Sequence variants of a nanobody against a Moraxella EexN family lipoprotein

The target was an EexN family lipoprotein from Moraxella, with the sequence: MKLINMILIGAAITAVTGCQYQPRSSEYYRANLEQAQKDEQKCQQMRASGKEPNAVLAKNCRIAHDILLRRANAGVAAAIKNS

The starting nanobody, numbered sequentially rather than by an antibody scheme, was: EVQLVESGGGLVQAGGSLRLFCAASGFTVSDYLMAWLRQAPGKRREWVADIFPNGSTMYADSVKDRFTISRDNAKNTVSLQMNSLKPEDTAIYFCARIDLQKGYNLLNFKVTKIYWGQGTQVTVSS

Computed backbone of the complex, before any changes:
Amino acid sequence: MKLINMILIGAAITAVTGCQYQPRSSEYYRANLEQAQKDEQKCQQMRASGKEPNAVLAKNCRIAHDILLRRANAGVAAAIKNS
Amino acid sequence: EVQLVESGGGLVQAGGSLRLFCAASGFTVSDYLMAWLRQAPGKRREWVADIFPNGSTMYADSVKDRFTISRDNAKNTVSLQMNSLKPEDTAIYFCARIDLQKGYNLLNFKVTKIYWGQGTQVTVSS
């Protein structure tokens, strides 16, 4: 069936691209803190279920974690100074 | 009741190393954000290093790559390894438990209380 092959190609591309993640920079995550949290949570959830994030997502999660941790740590430093 | 007891301070020559220990009682160190603070004479207390419940660590720029925070969950202790010590590292060092708002995340982070011990003196001679 010729039409089914075209539909399956589209569906297969969507399924394969469901594992595809866009590389993100530190600058991106500094400007998109909610996305940084979502991406880090996704990596945590995958590892909790026994799944290892692919190389792109794993790198994004390390960058996102660093940005979020630096922000949180600035709050700790300020609280200590004001205590 | 929360108790924190620092030890391991002393006199050391510049370029030397020292390891500080923090014995915690009344709580489990791995459940809390733990930190090392320091206070030099005539200065405000400053943050030195911390370790989050998930094991993530951060350091003040002035000590980065020279100091290492760690914890031993079996002994319920937190440690600070201090290498390449400088005279400006001279201070009273405090172990701290930092309490966070319930339900916190790294985006909506808020400190509600800080506990610290009596501290241990570190003196670095030139």
């Amino acid at each position: 069936m010729k039409l089914i092959n075209m539909i399956l190609i589209g569906a297969a591309i969507t399924a394969v691209t469901g594992c595809q993640y866009q590389p993100r920079s530190s600058e991106y995550y500094r400007a998109n803190l909610e996305q940084a949290q979502k991406d880090e949570q996704k990596c945590q959830q995958m590892r909790a279920s026994g799944k290892e994030p692919n190389a792109v997502l794993a790198k994004n999660c390390r960058i996102a974690h660093d940005i979020l941790l630096r922000r949180a740590n600035a709050g700790v430093a300020a609280a200590i100074k004001n205590s | 009741e929360v108790q924190l007891v620092e030890s391991g301070g002393g006199l050391v020559q510049a370029g030397g190393s020292l390891r500080l220990f923090c014995a915690a009682s009344g709580f489990t160190v791995s459940d809390y954000l733990m930190a090392w603070l320091r206070q030099a004479p005539g200065k405000r207390r400053e943050w030195v290093a911390d370790i989050f419940p998930n094991g993530s660590t951060m350091y003040a720029d002035s000590v980065k790559d020279r100091f290492t925070i760690s914890r031993d969950n079996a002994k319920n202790t937190v440690s600070l390894q201090m290498n390449s010590l400088k005279p400006e590292d001279t201070a009273i060092y405090f172990c701290a438990r930092i309490d966070l708002q319930k339900g916190y995340n790294l985006l909506n982070f808020k400190v509600t209380k800080i506990y610290w011990g009596q501290g241990t003196q570190v003196t670095v001679s030139s």

All structures and binding outcomes described here are computational predictions, and none was measured.

The first variant made the edit F109→W in CDR3 of the starting design, where the phenylalanine lay against target A72 and V76. Predicted binding was essentially unchanged, and the starting design remained the parent, the best design so far and the basis for the next variant. The tryptophan touched only A72. Binder L33 and I98 now met target V76 and binder L106 reached target Q37, while binder I114 left target A79. The larger ring appeared to redistribute contacts without net benefit.

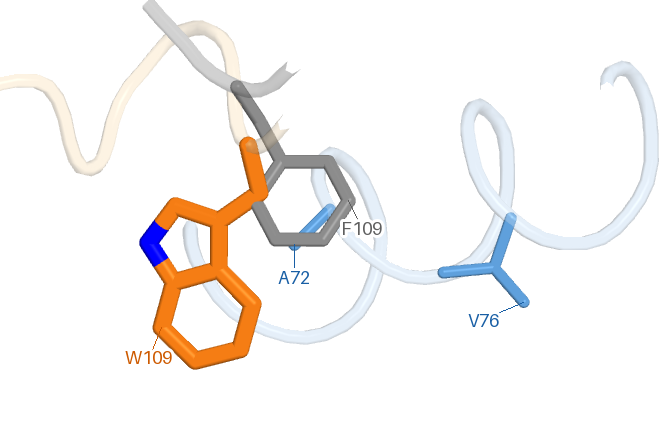
The edit F109→W beside target A72 and V76, with the old side chain in gray, the new one in orange and target residues in blue. The close-ups each come from a single predicted structure, whose polar contacts are dashed; only those that persist from model to model count as bonds in the text.

The edit F52→W enlarged a CDR2 ring that rested on target L69. This variant was a better predicted binder and became the parent. The tryptophan kept L69, extended over target A72, N73 and V76, and formed a hydrogen bond to N73. Binder D50 also bonded to N73, while binder L33 and I98 gained contact with target V76 and I80, respectively. The indole probably helped by covering successive turns of the target helix, and it offered an NH donor that phenylalanine lacks.

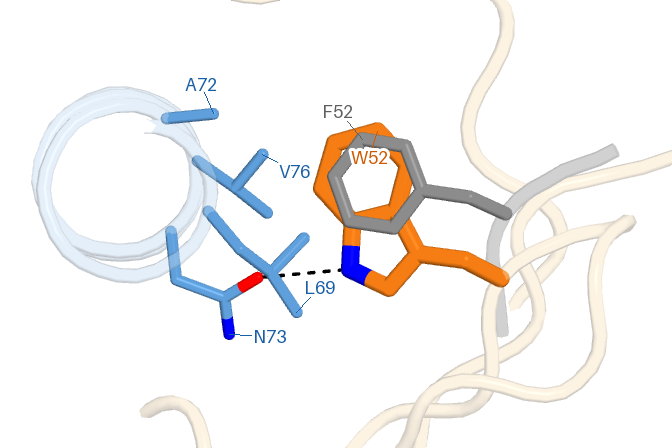
The edit F52→W with target L69, A72, N73 and V76.

The next variant combined W52→F, at that same stretch of helix, with I98→V in CDR3, where the isoleucine touched target I80. It scored below the parent. The phenylalanine reached only target L69, and the valine met V76 instead of I80. Binder L33 lost target V76, and binder D50 lost its bond to target N73. Reversing the earlier edit could account for the decline, so the effect of the valine remained uncertain.

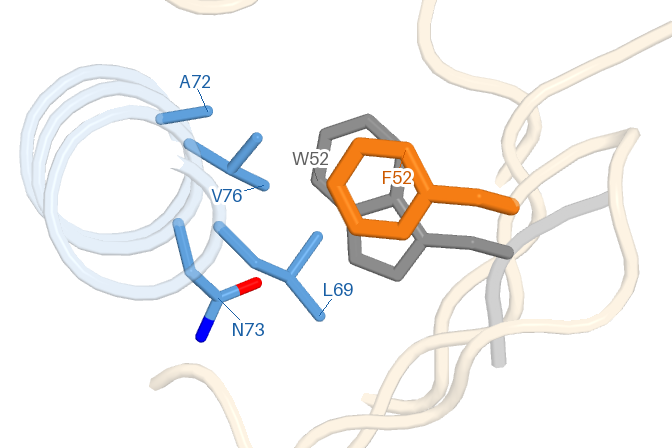
The edit W52→F with target L69, A72, N73 and V76.

With W52→Q, a flexible amide replaced the ring that covered target L69, A72, N73 and V76. The edit was predicted to impair binding severely, and the nanobody could not be placed reliably on the target. Glutamine can donate a hydrogen bond, so the result suggested that a donor alone was no substitute for a broad nonpolar face.

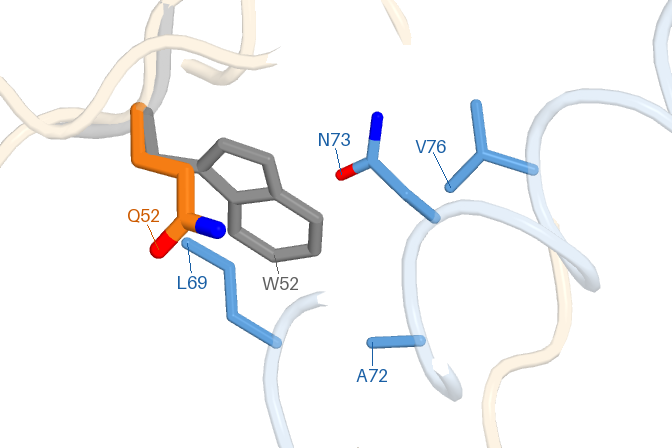
The edit W52→Q, overlaid on the parent's pose, with target L69, A72, N73 and V76.

In CDR3, N105→I replaced an asparagine that was hydrogen-bonded to target Q37. The variant scored about level with the parent and was not kept. The isoleucine lay against Q37, which gained a hydrogen bond to the backbone of binder L107, while binder D50 and W52 lost their bonds to target N73. Either the gains offset the losses, or these particular bonds contributed little.

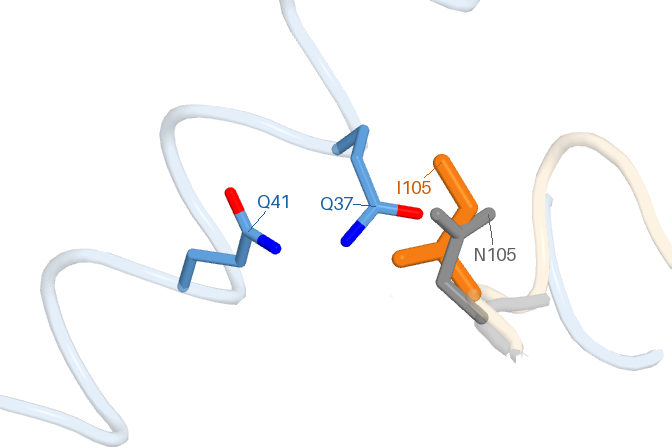
The edit N105→I near target Q37 and Q41.

The edits D50→L and L106→T were made together. In the parent, the CDR2 aspartate bonded to target N73, and the CDR3 leucine sat against target L68, L69 and A72. The result was a far poorer predicted binder, with no dependable model of the complex. Leucine cannot replace the aspartate's hydrogen bond, and threonine offers less nonpolar surface than leucine, so either edit could have been responsible.

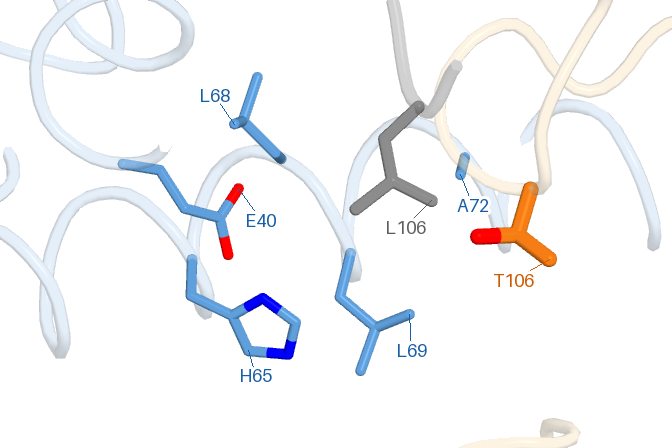
The edit L106→T, overlaid on the parent's pose, with target H65, L68, L69 and A72.

Another pair, D50→E and L107→W, lengthened the acidic partner of target N73 and enlarged a CDR3 leucine lodged among target L33, E34, Q37 and L68. This variant scored far below the parent. Its position on the target was too uncertain for contacts to be assigned. Both edits added bulk, which made crowding plausible, but their effects could not be separated.

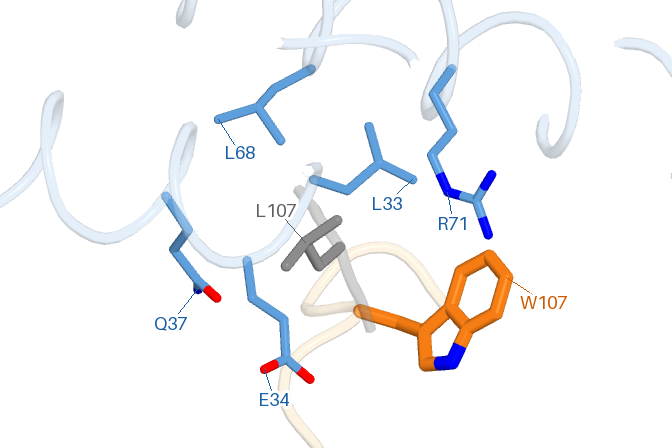
The edit L107→W, overlaid on the parent's pose, with target L33, E34, Q37, L68 and R71.

The edit P53→D changed a CDR2 proline that had no consistent contact with the target. It made no appreciable difference to predicted binding, and the parent was retained. The aspartate found no regular partner either, which probably explained why a new charge was tolerated right beside binder W52.

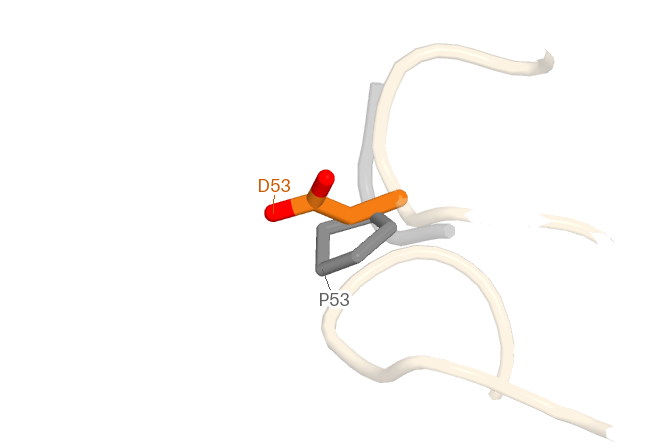
The edit P53→D, with no target residue near enough to be drawn.

Two CDR2 edits followed, W52→L and S56→L. The tryptophan spanned the target helix from L69 to V76, whereas the serine only grazed target H65 and L69. Together the edits were predicted to impair binding greatly, and no convincing arrangement of the complex emerged. Leucine may have been too small to stand in for the indole, although added bulk at position 56 could also have contributed.

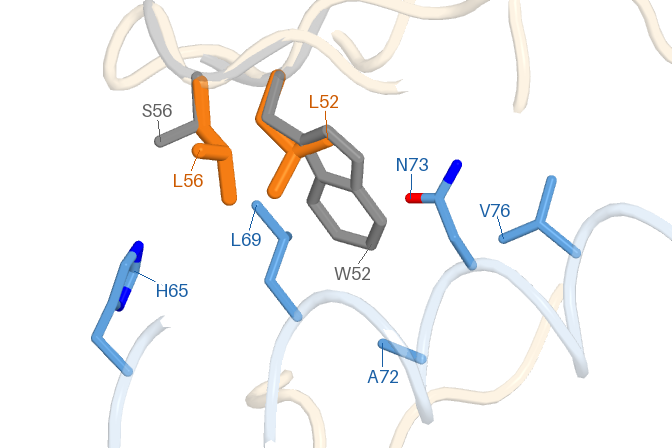
The edits W52→L and S56→L, overlaid on the parent's pose, with target H65, L69, A72, N73 and V76.

The pair L106→D and V111→K introduced charges into CDR3, where the leucine touched target L68, L69 and A72 and the valine touched target A79. The variant was a poorer predicted binder. Neither new side chain held a stable contact, and the nanobody shifted on the target. Binder L107 lost target E34, and binder F109 lost target V76, which binder I98 picked up. Burying a charge against nonpolar groups sacrifices favorable hydration, a likely cost at either position.

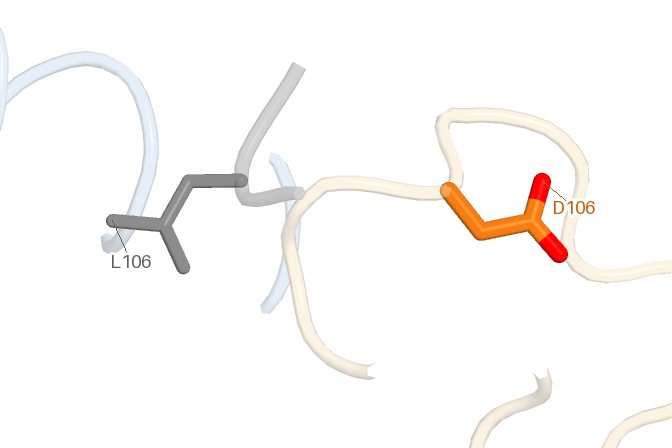
The edit L106→D, with the parent overlaid on the variant's pose and no target residue near enough to be drawn.

The single edit W52→N put a short amide in place of the indole lying across target L69, A72, N73 and V76. It scored far below the parent and gave no trustworthy pose. As with glutamine, the capacity for hydrogen bonding apparently could not make up for the missing ring.

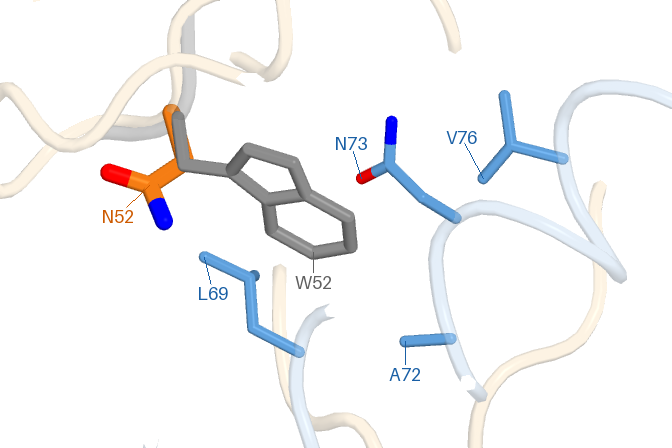
The edit W52→N, overlaid on the parent's pose, with target L69, A72, N73 and V76.

Next, W52→V was paired with L107→K, altering both that indole and the leucine that met target L33, E34, Q37 and L68. This was a much poorer predicted binder, and its binding geometry was unresolved. Lysine might in principle pair with target E34, but nothing showed that it did. The decline was consistent with other losses of W52, though it could not be assigned to the valine alone.

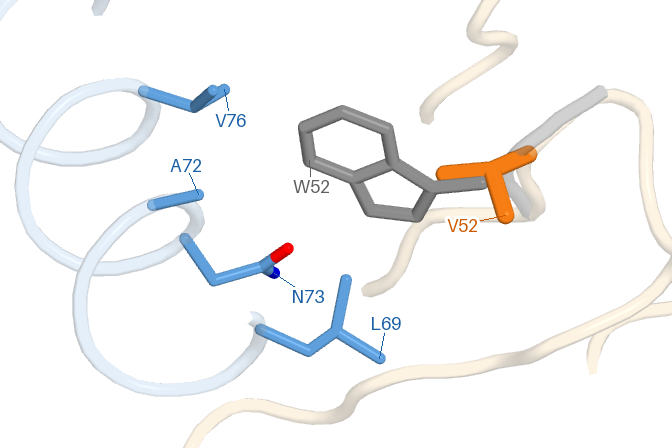
The edit W52→V, overlaid on the parent's pose, with target L69, A72, N73 and V76.

Near the end of CDR3, I114→L exchanged a side chain resting on target I80 for its isomer. Predicted binding stayed about the same, and the edit was not carried forward. The leucine only brushed target I80 and S83, suggesting that an exact fit mattered little at this edge of the interface.

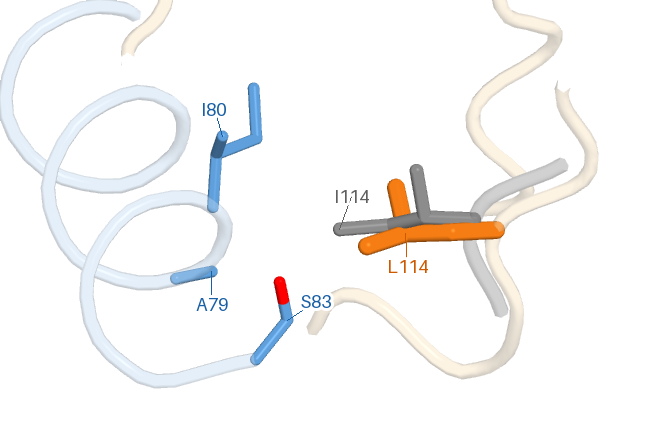
The edit I114→L with target A79, I80 and S83.

The edits L106→Y and F109→A enlarged one CDR3 side chain and shortened another. The leucine had contacted target L68, L69 and A72, and the phenylalanine target A72 and V76. The variant scored above the parent and replaced it, carrying both edits forward along with W52. The tyrosine kept the leucine's partners and added target H65, while the alanine made only slight contact with A72. Wider coverage by the tyrosine may have helped, and the alanine may have made room for it, but neither edit was tested alone.

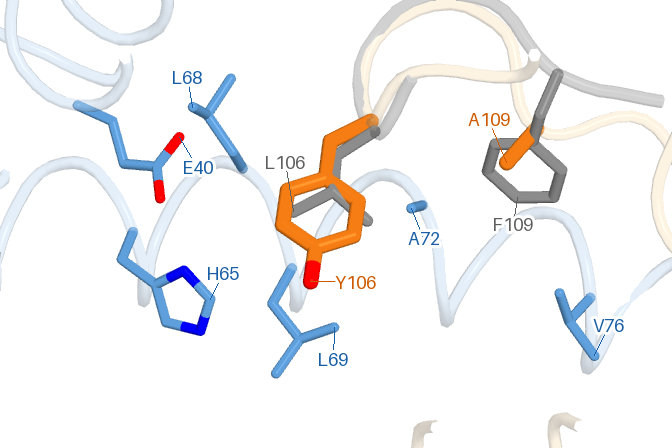
The edits L106→Y and F109→A with target H65, L68, L69, A72 and V76.

In CDR2 of this parent, M58→L replaced a methionine lying against target L69, R70 and N73. The edit was predicted to improve binding, and the variant became the parent. The leucine touched the same residues, so the contacts did not explain the gain. A compact, less flexible side chain may simply have fitted the site at lower cost.

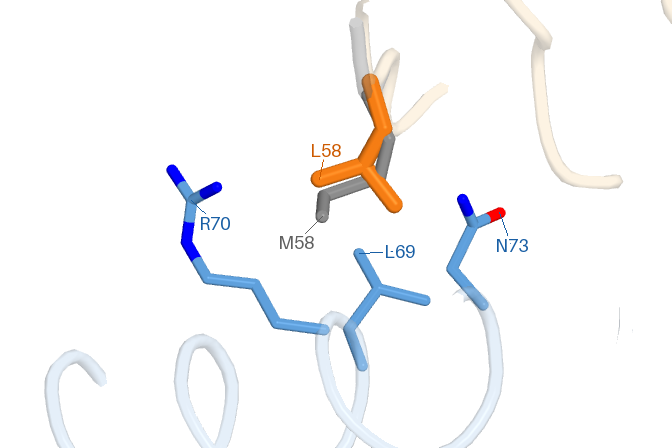
The edit M58→L with target L69, R70 and N73.

The edit L58→Y then placed an aromatic ring where the leucine met target L69, R70 and N73. The variant was a poorer predicted binder and was set aside. The tyrosine retained those partners, and binder N54 gained a hydrogen bond to target H65. In the framework, however, binder R44 lost target K81 and binder W47 lost target N73. Binder K64 also moved away from the like-charged target R70. The bulkier ring may have eased the framework off the helix, at a cost that outweighed the new bond and any relief of repulsion.

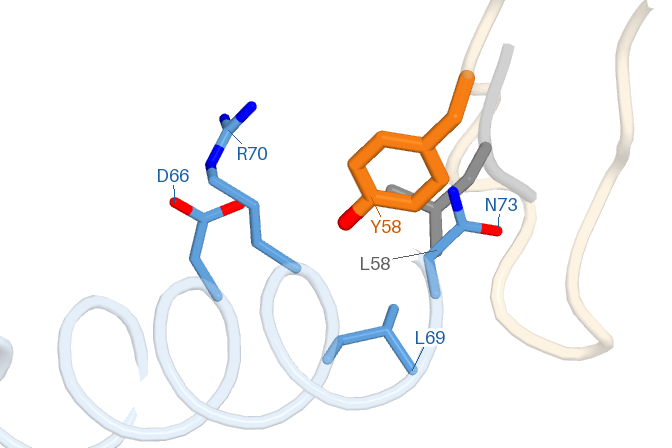
The edit L58→Y with target D66, L69, R70 and N73.

The best design overall carried F52→W, M58→L, L106→Y and F109→A. It was a far better predicted binder than the starting nanobody, and its interface was modelled with moderate confidence.

Its sequence was: EVQLVESGGGLVQAGGSLRLFCAASGFTVSDYLMAWLRQAPGKRREWVADIWPNGSTLYADSVKDRFTISRDNAKNTVSLQMNSLKPEDTAIYFCARIDLQKGYNYLNAKVTKIYWGQGTQVTVSS

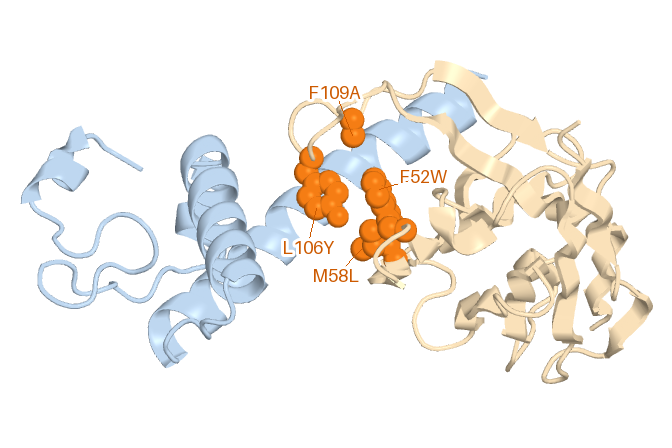
The whole final complex, with the target in pale blue, the binder in pale orange and the side chains that differ from the start as orange spheres.

The predictions favored a binder that covered the largely nonpolar helical surface formed by target L68, L69, A72, V76 and I80, with N73 as a polar site within it. The clearest preference was for tryptophan at binder position 52, which outperformed phenylalanine and far outperformed either amide. At position 58, leucine was favored over methionine and tyrosine. Tyrosine at 106 was favored in combination with alanine at 109, where a large ring was dispensable.

Around these positions, binder L107 lay against target L33, E34, Q37 and L68. Binder L33, I98, V111 and I114 supplied aliphatic surface along target V76, A79 and I80, and framework L37 and W47 also met I80. Binder positions 53, 105 and 114 tolerated the one substitution tried at each. The predictions argued most directly against smaller or polar replacements for W52. On the weaker evidence of paired edits, they also disfavored charges at 106 and 111, and variants that replaced D50 or L107.